# Reworking a nanobody interface against a DUF370 domain-containing protein

The target is the DUF370 domain-containing protein from Clostridiaceae bacterium, and the binder is a nanobody.

Target sequence: MILHIGEEKVVFISDIITIMDIEKTTTSNNTREFLKRCEEKGMIKTIGSDIPKSFIVTMRNGKQTVYLSPISSATLNKRIMKETDDIRRILPNDRE

Starting binder sequence: QVQLVESGGGLVQAGGSLRLSCAASGRTSSIYAMGWFRQAPGKEREFVAAISKTGTLIYYADSVKGRFTISRDNAKNTVYLQMNSLKPEDTAVYYCAADDRGGLLLISEDNVAYWGQGTQVTVSS

In silico complex, binder last:
């Protein structure tokens, strides 16, 4: 399962640790320190030149990446919920 | 507390250039993103440009891309806005803004912790 996160960029949904709204999430000291360390270590990837609305934290093969996406966290979460609903129709466990 | 002091505003002919500066003082170690907003008469204040603490993340409003350049000198706690190819539509009060909450980007007014007093930029035809 993949999630389109802006421009031509996609990520595997299973690699996603969290999706956060950029404007609303920097009130937490832990979140601020995490993002600061990520920027200092060069772990942040931008998607095009458009102003980002969300950031997506991924982990793949031990490598952490933070994507700055022009797509809102609300839209990204709706896309994930649609993909998850398709899986629940296949997996009887969650319907029972 | 943090204080932001802008300088470099003034009157300029269309096609000209100005360089704005904003020096931060006080508890500047808490500052992460810095940037510029502007407000034209009768309009809402709008985002112009922002730069992250490391200087590696830089964003511009579409209306100024290619004409304005933001830069930062962390040793002096100062952010700059080089404004080239100025148009009458750039006429506004320009406000320096800073985030102290750890936001990488300073795009929304809701994330601004500190504002400068503003400096007038007037572009005549």
């Amino acid at each position: 399962m993949i999630l389109h996160i802006g421009e031509e960029k996609v990520v595997f949904i299973s690699d996603i640790i969290t999706i956060m709204d950029i404007e609303k999430t920097t009130t937490s000291n832990n979140t601020r320190e995490f993002l600061k360390r990520c920027e200092e270590k060069g772990m942040i990837k931008t998607i095009g030149s458009d102003i980002p609305k969300s950031f997506i934290v991924t982990m793949r093969n031990g490598k952490q990446t933070v994507y700055l996406s022009p797509i809102s966290s609300a839209t990204l979460n709706k896309r994930i919920m649609k993909e998850t609903d398709d899986i629940r129709r296949i997996l009887p466990n969650d319907r029972e | 507390q943090v204080q932001l002091v802008e300088s470099g505003g003034g009157l300029v002919q269309a096609g000209g250039s100005l360089r704005l500066s904003c020096a931060a003082s006080g508890r500047t170690s808490s500052i992460y993103a810095m940037g510029w907003f502007r407000q034209a008469p009768g309009k809402e204040r709008e985002f112009v440009a922002a730069i992250s603490k490391t200087g590696t993340l830089i964003y511009y409003a579409d209306s100024v891309k290619g004409r304005f350049t933001i830069s930062r000198d962390n040793a002096k706690n100062t952010v700059y806005l080089q404004m080239n190819s100025l148009k009458p539509e750039d006429t506004a009060v320009y406000y320096c803004a800073a985030d102290d909450r750890g936001g990488l980007l300073l795009i929304s007014e809701d994330n601004v912790a500190y504002w400068g007093q503003g400096t007038q930029v007037t572009v005549s035809s």

Every structure and every binding effect described here is computed, not measured. Residues are numbered sequentially along each chain as shown.

## The CDR2 tip and the CDR3 arm

The first substitution is T to K at position 54, in CDR2. In the starting design, T54 hydrogen-bonds to the target's E39 and rests against it. When T54K is introduced into the parent sequence, predicted binding to the target is left essentially unchanged, so T54 stays. K54 gives up the hydrogen bond but lies along both E39 and E40. A positive side chain beside two acids probably offsets what is lost.

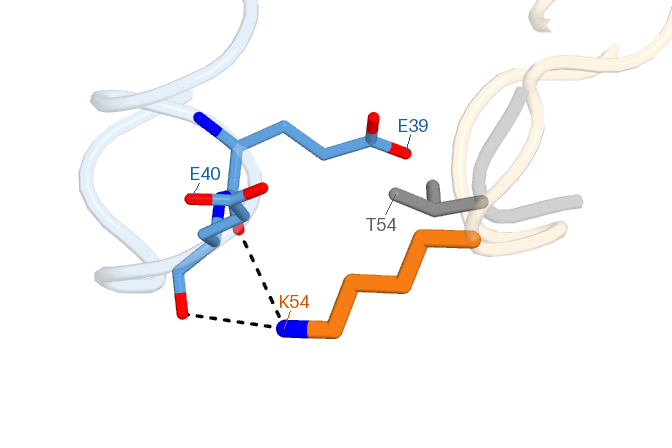
T54K in CDR2, with the old side chain in gray, the new one in orange and the target's E39 and E40 in blue. Throughout, dashed lines are the polar contacts of just the one model drawn; only those that persist from model to model count as bonds in the text.

The next step is R to W at position 101, in CDR3. R101 reaches the target's R32 through a hydrogen bond from its own backbone, not its side chain. Predicted binding is what is examined for the R101W variant, and the result is parity with the parent sequence, which is kept. W101 lays its ring against T26 and R32 instead. The aromatic contact plausibly makes up for the missing hydrogen bond.

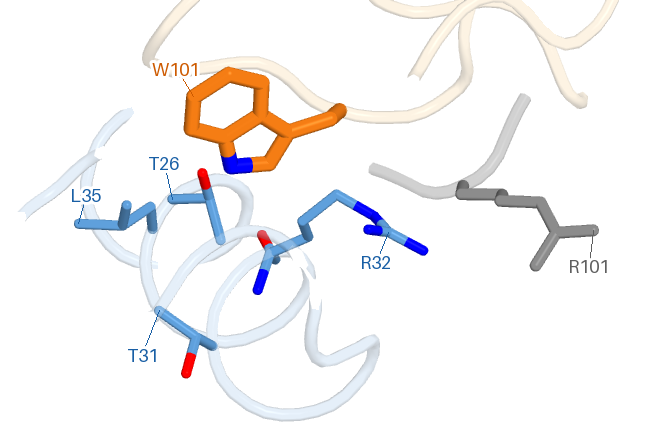
R101W in CDR3, with the old binder laid onto the new pose and the target's T26, T31, R32 and L35 drawn.

## CDR1 and CDR3 along the target helix

Two substitutions come together here: Y to L at position 32, in CDR1, and G to A at position 103, in CDR3. Y32 lies against the target's K36, while G103 only grazes R32. The binder with Y32L and G103A is predicted to underperform the parent sequence, which is retained. The model gives no reliable contacts for either new residue. Leucine lacks tyrosine's aromatic ring and hydroxyl, which may matter beside a lysine, but the pair cannot be separated.

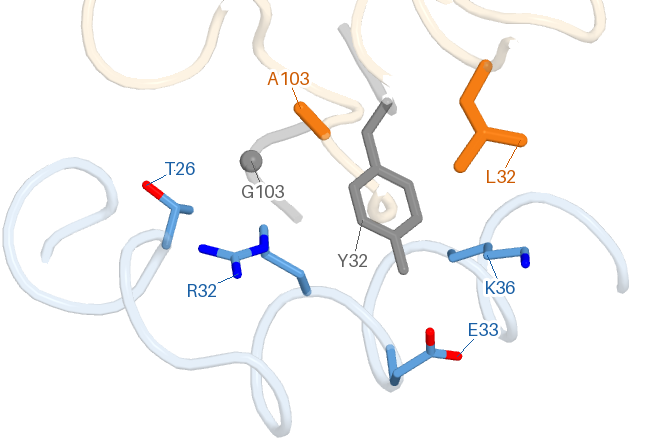
Y32L and G103A, with the target's T26, R32, E33 and K36 drawn.

The following step pairs R to T at position 101 with S to D at position 108, both in CDR3. R101 again offers its backbone hydrogen bond to the target's R32, and S108 has no lasting contact with the target. On this prediction, R101T with S108D would make binding no different, and neither is carried forward. T101 still hydrogen-bonds to R32, D108 remains without a steady partner, and the binder's Y32 now also touches E39. The preserved link to R32 is a likely reason for the level result.

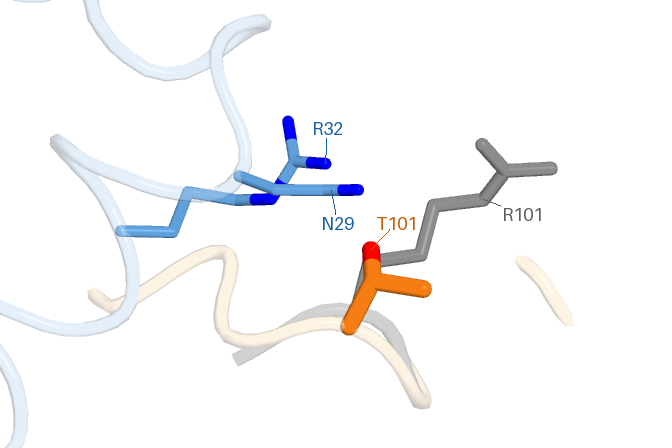
R101T in CDR3, with the old binder laid onto the new pose and the target's N29 and R32 drawn.

Next comes N to D at position 111, near the end of CDR3, where N111 brushes the target's T26. The binder carrying N111D is likely on par with the parent sequence, according to the prediction, and N111 is kept. D111 has no steady contact with the target. Since the asparagine was doing so little, there was probably little to lose.

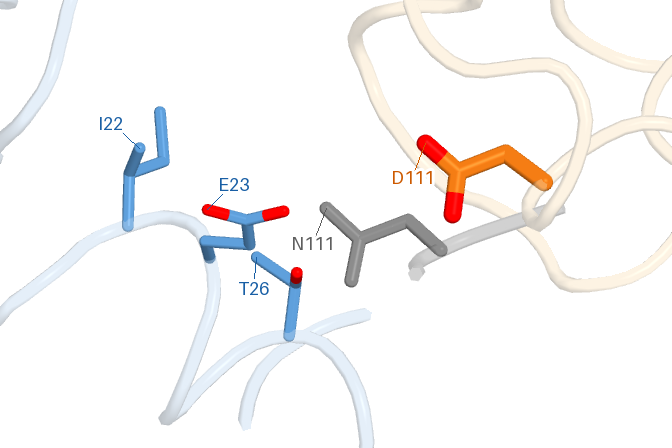
N111D in CDR3, with the target's I22, E23 and T26 drawn.

## The CDR2 strand and its neighbors

This step joins Y to M at position 59, in CDR2, with G to Y at position 102, in CDR3. Y59 spreads across the target's D50, I51 and P52; G102 makes only slight contact with R32. Y59M with G102Y renders the binder far less potent at binding the target, by prediction, and the parent sequence stands. No dependable contacts are modelled for either new residue. Methionine removes an aromatic ring and tyrosine adds bulk where glycine had none; either could be responsible.

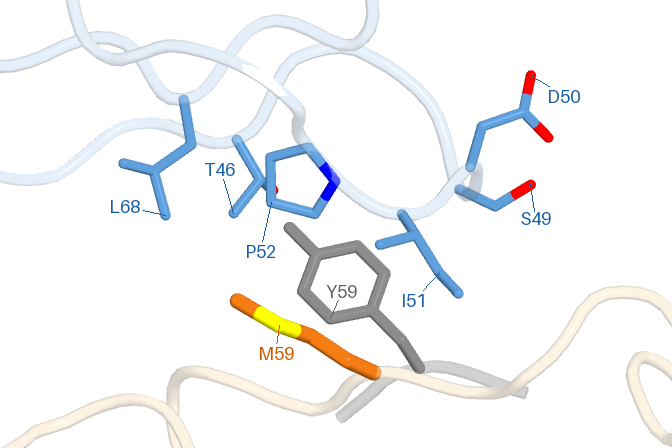
Y59M in CDR2, with the target's T46, S49, D50, I51, P52 and L68 drawn.

The substitution L to I at position 57 changes the shape of a CDR2 side chain but not its size or greasy character. L57 sits against the target's E39, I44 and L68. When L57I is introduced into the parent sequence, predicted binding to the target is improved, and I57 is carried forward. I57 keeps all three contacts and adds T46. Elsewhere, the backbones of the binder's Y60 and the target's S49 become hydrogen-bonded and N111 hydrogen-bonds to R32, while T56 loses its hydrogen bond to E39. A closer fit of the branched side chain against this largely nonpolar patch is a reasonable inference.

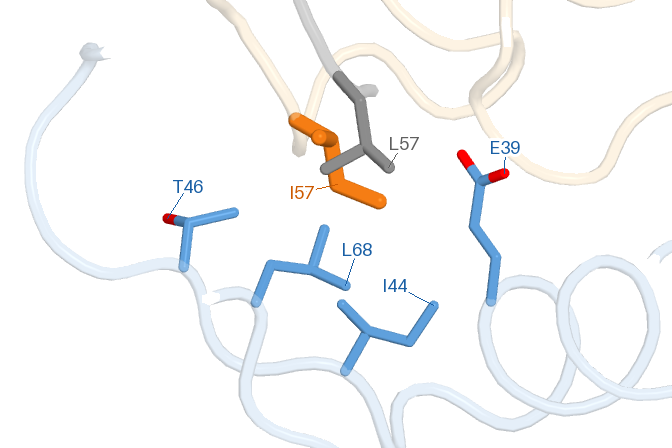
L57I in CDR2, with the target's E39, I44, T46 and L68 drawn.

With I57 in place, the next pair is I to M at position 58, in CDR2, and I to P at position 107, in CDR3. I58 skims the target's G48 and S49, and I107 rests against I51 and P52. Predicted binding is what is examined for the variant with I58M and I107P, and the result is parity with the parent sequence, which is unchanged. M58 still skims S49, and P107 keeps I51 but not P52. Both new side chains remain nonpolar, which may be why so little shifts.

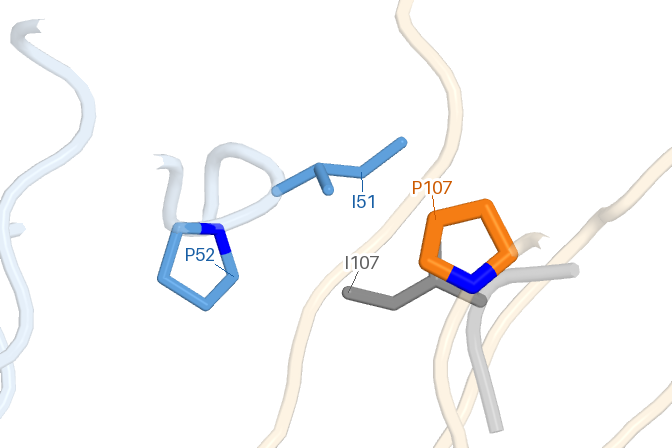
I107P in CDR3, with the target's I51 and P52 drawn.

Two neighboring CDR2 positions then change at once: I to Y at 57 and Y to L at 59. I57 touches the target's E39, I44, T46 and L68, and Y59 covers I51 and P52. The binder with I57Y and Y59L is predicted to underperform the parent sequence by a wide margin, so both original residues stay. Neither new side chain has a trustworthy modelled position. Tyrosine may be too large for the space isoleucine fills, and leucine again removes the ring at 59, but the two effects are entangled.

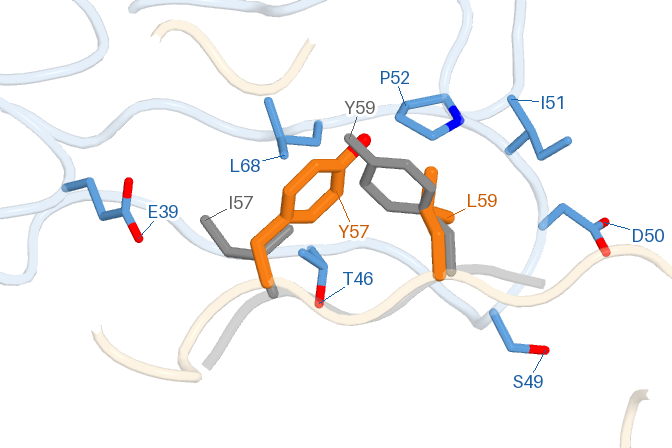
I57Y and Y59L in CDR2, with the target's E39, T46, S49, D50, I51, P52 and L68 drawn.

Position 57 is now altered alone, I to R. The isoleucine has the same four target neighbors: E39, I44, T46 and L68. On this prediction, I57R would make binding much weaker, and I57 is retained. The model settles on no clear contacts for R57. A charged side chain is probably costly to bury against I44 and L68, even with the acidic E39 nearby.

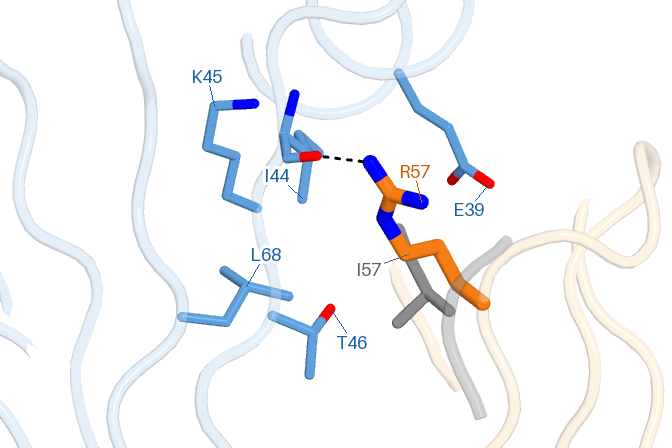
I57R in CDR2, with the target's E39, I44, K45, T46 and L68 drawn.

## The CDR2 tip with CDR3

T to K at position 54 returns, now alongside G to L at position 102. T54 hydrogen-bonds to the target's E39 through both backbone and side chain, and also rests against it; G102 gives R32 a backbone hydrogen bond. The binder with T54K and G102L is likely looser than the parent sequence, by prediction, and neither substitution is kept. K54 lies along E39 and E40, and both Y32 and T56 gain hydrogen bonds to E39. L102 touches L35 and K36 but loses the link to R32, as I107 loses P52. That lost hydrogen bond is a possible cause, though the pair leaves it unproven.

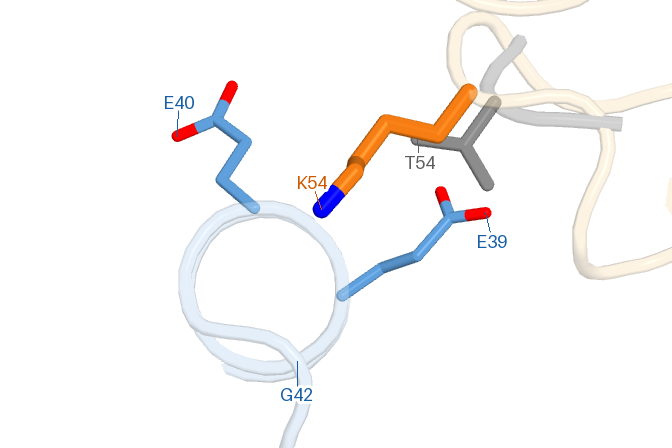
T54K in CDR2, with the target's E39, E40 and G42 drawn.

Next is K to R at position 53, in CDR2, where K53 makes only passing contact with the target's E39. K53R renders the binder less potent at binding the target in this prediction, and K53 stays. R53 touches E39 just as lightly and carries the same charge. Farther off, Y60 loses its backbone hydrogen bond with S49, and contact with P52 passes from I107 to L105. These changes do not clearly explain the drop.

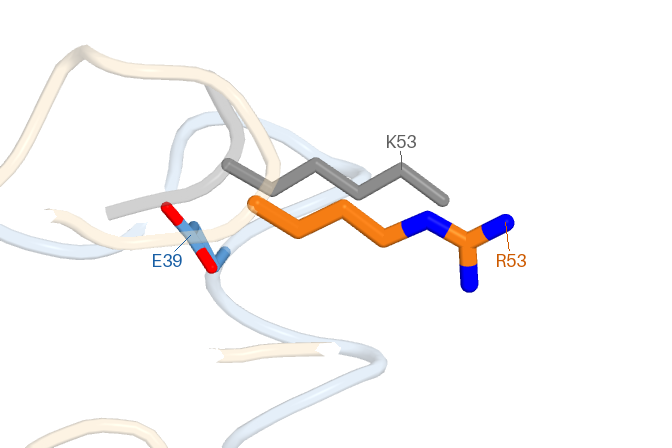
K53R in CDR2, with the target's E39 drawn.

The next two substitutions are I to N at position 57 and L to V at position 104, in CDR3. I57 holds its patch of E39, I44, T46 and L68 on the target, whereas L104 has no steady contact in this parent sequence. When I57N and L104V are introduced together, predicted binding is strongly weakened, and neither is carried forward. No dependable contacts are modelled for them. Polar asparagine suits a nonpolar patch poorly, which makes it a plausible culprit, but the pair does not isolate it.

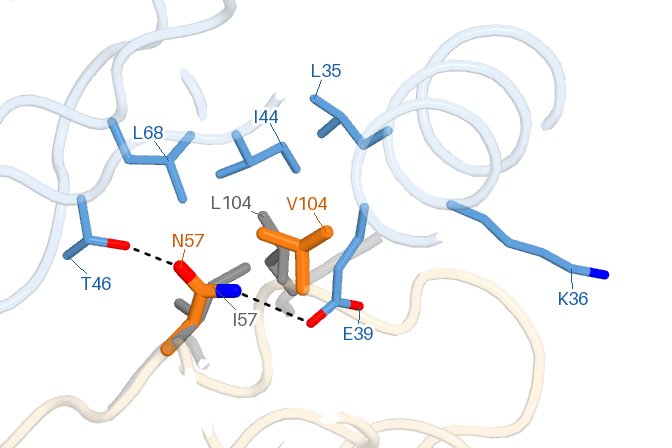
I57N and L104V, with the target's L35, K36, E39, I44, T46 and L68 drawn.

Now T54K and L104V are combined. T54 has its hydrogen bonds and contact with the target's E39, and L104 still lacks a steady partner. Predicted binding is what is examined for this variant, and the result is a large gain over the parent sequence; both substitutions are carried forward. The side chain of K54 hydrogen-bonds to the backbones of E39 and E40 and rests against E39, while V104 lies against L35, K36 and E39. T56 regains its hydrogen bond to E39, K65 meets S49 and L105 meets I22. In exchange, R101 and N111 lose contacts with R32, and I107 loses P52. The new contacts at 54 and 104 probably both help, but their shares are unknown.

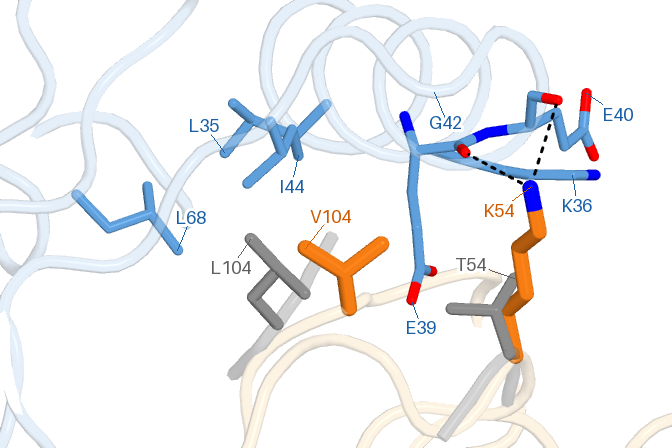
T54K and L104V, with the target's L35, K36, E39, E40, G42, I44 and L68 drawn.

## Y59 and its partners in CDR1 and CDR3

This step pairs Y to D at position 59 with V to I at position 104. Y59 covers the target's I51 and P52, and V104 touches L35, K36 and E39. The binder with Y59D and V104I is predicted to underperform the parent sequence badly, so Y59 and V104 remain. Neither new residue has reliable modelled contacts. A short, charged acid is a poor stand-in for an aromatic ring against I51 and P52, although the extra bulk of I104 could also contribute.

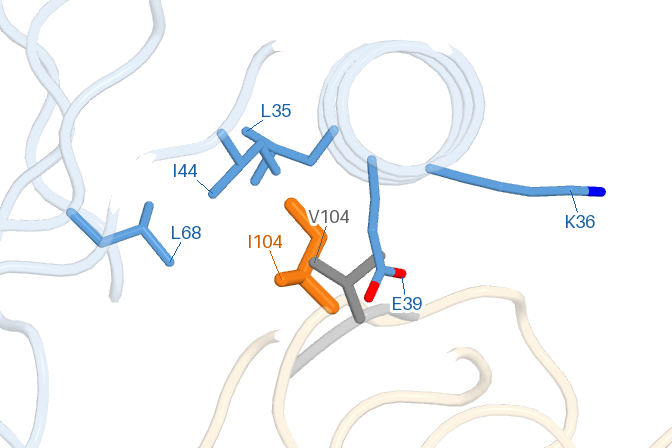
V104I in CDR3, with the variant laid onto the earlier design's pose and the target's L35, K36, E39, I44 and L68 drawn.

Y to F at position 32 is then joined with Y to K at position 59. Y32 hydrogen-bonds to the target's K36 and rests against it; Y59 keeps its place over I51 and P52. On this prediction, Y32F with Y59K would make binding much weaker, and both tyrosines stay. The contacts of F32 and K59 are not reliably modelled. F32 lacks the hydroxyl and K59 the ring, so either loss may be to blame.

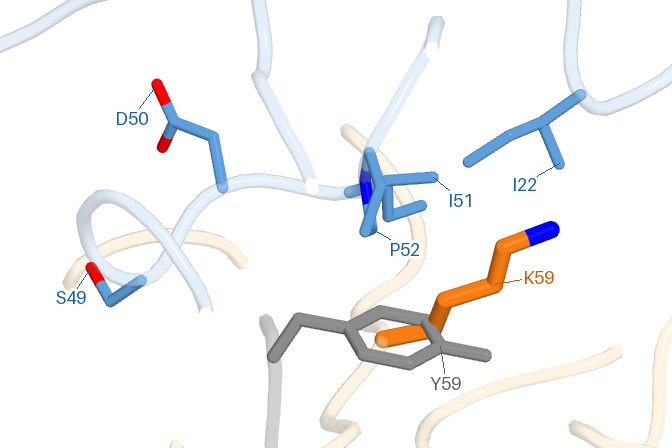
Y59K in CDR2, with the target's I22, S49, D50, I51 and P52 drawn.

## The far side of CDR3

L to I at position 105 is a single substitution in CDR3, where L105 sits against the target's I22. The binder with L105I is likely looser than the parent sequence, by prediction, and L105 is kept. Yet I105 holds I22 and adds L68, and I107 regains P52. The modelled contacts do not account for the loss.

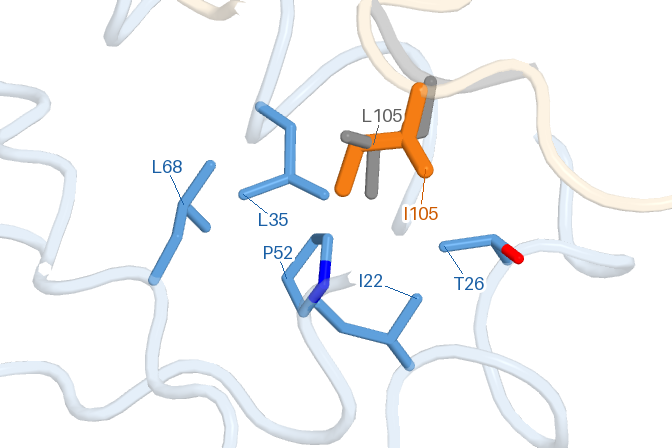
L105I in CDR3, with the target's I22, T26, L35, P52 and L68 drawn.

The next pair is L to P at position 105 and I to N at position 107. L105 touches the target's I22, and I107 only lightly meets I22, I51 and P52. L105P with I107N renders the binder more potent at binding the target, by prediction, and both are carried forward. P105 rests against T26 and R32, and N107 against I51. Around R32, D99 forms a salt bridge, R101 makes contact and G102 adds a backbone hydrogen bond. Y32 loses its hydrogen bond to K36, and V104 its contacts with K36 and E39. The opposite charges of D99 and R32 offer a likely reason, but the two substitutions are not separated.

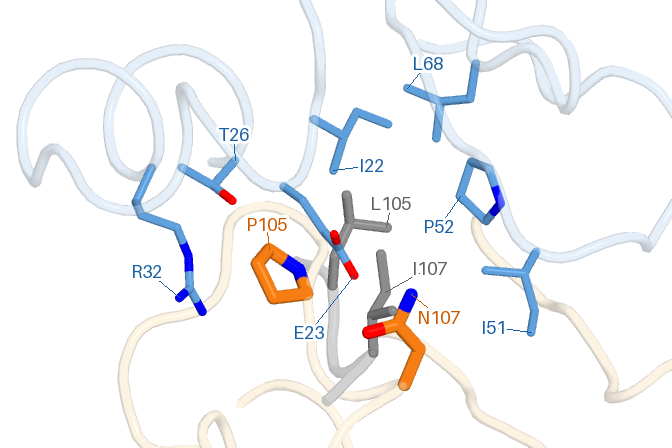
L105P and I107N in CDR3, with the target's I22, E23, T26, R32, I51, P52 and L68 drawn.

The overall best design carries T54K, L57I, L104V, L105P and I107N, and is predicted to bind far better than the starting design.

Final binder sequence: QVQLVESGGGLVQAGGSLRLSCAASGRTSSIYAMGWFRQAPGKEREFVAAISKKGTIIYYADSVKGRFTISRDNAKNTVYLQMNSLKPEDTAVYYCAADDRGGVPLNSEDNVAYWGQGTQVTVSS

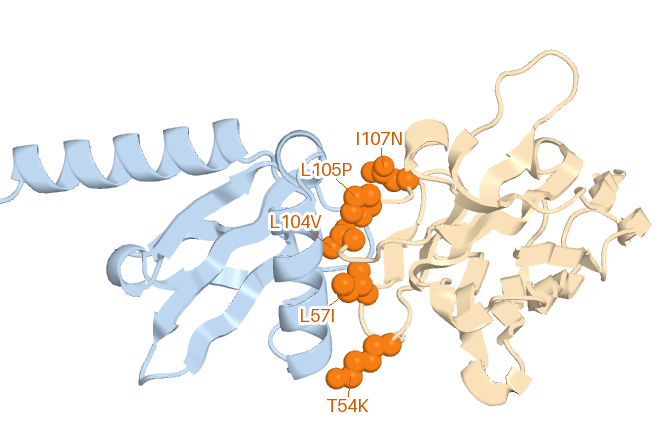
The whole final complex, with the target in pale blue, the binder in pale orange and the side chains that differ from the start as orange spheres.

## What this target wants from a binder

The predictions favor a compact, branched, nonpolar side chain at position 57, set against the target's I44, T46 and L68. Isoleucine does better than leucine there, and arginine alone is very costly; tyrosine and asparagine also appear in poor variants, but only alongside other changes. At 59 they favor keeping tyrosine over I51 and P52: methionine, leucine, aspartate and lysine all accompany large losses, though never alone.

Near E39 and E40, lysine at 54 suits the acidic surface, but its value depends on the rest of the sequence: level by itself, poor with G102L, strong with L104V. Lysine is also the better choice at 53, for reasons the contacts leave open. In CDR1, tyrosine at 32 is the safer choice beside K36, on evidence that is always paired.

In CDR3, valine at 104 works well with K54, and proline at 105 with asparagine at 107, each judged only as part of a pair. Isoleucine at 105 is best avoided. The target's R32 welcomes the acid D99 and the backbone of G102, so bulk at 102 is a risk, though an unisolated one. Positions 101 and 111 tolerate the changes tried in the starting design, which makes them weaker levers than 57.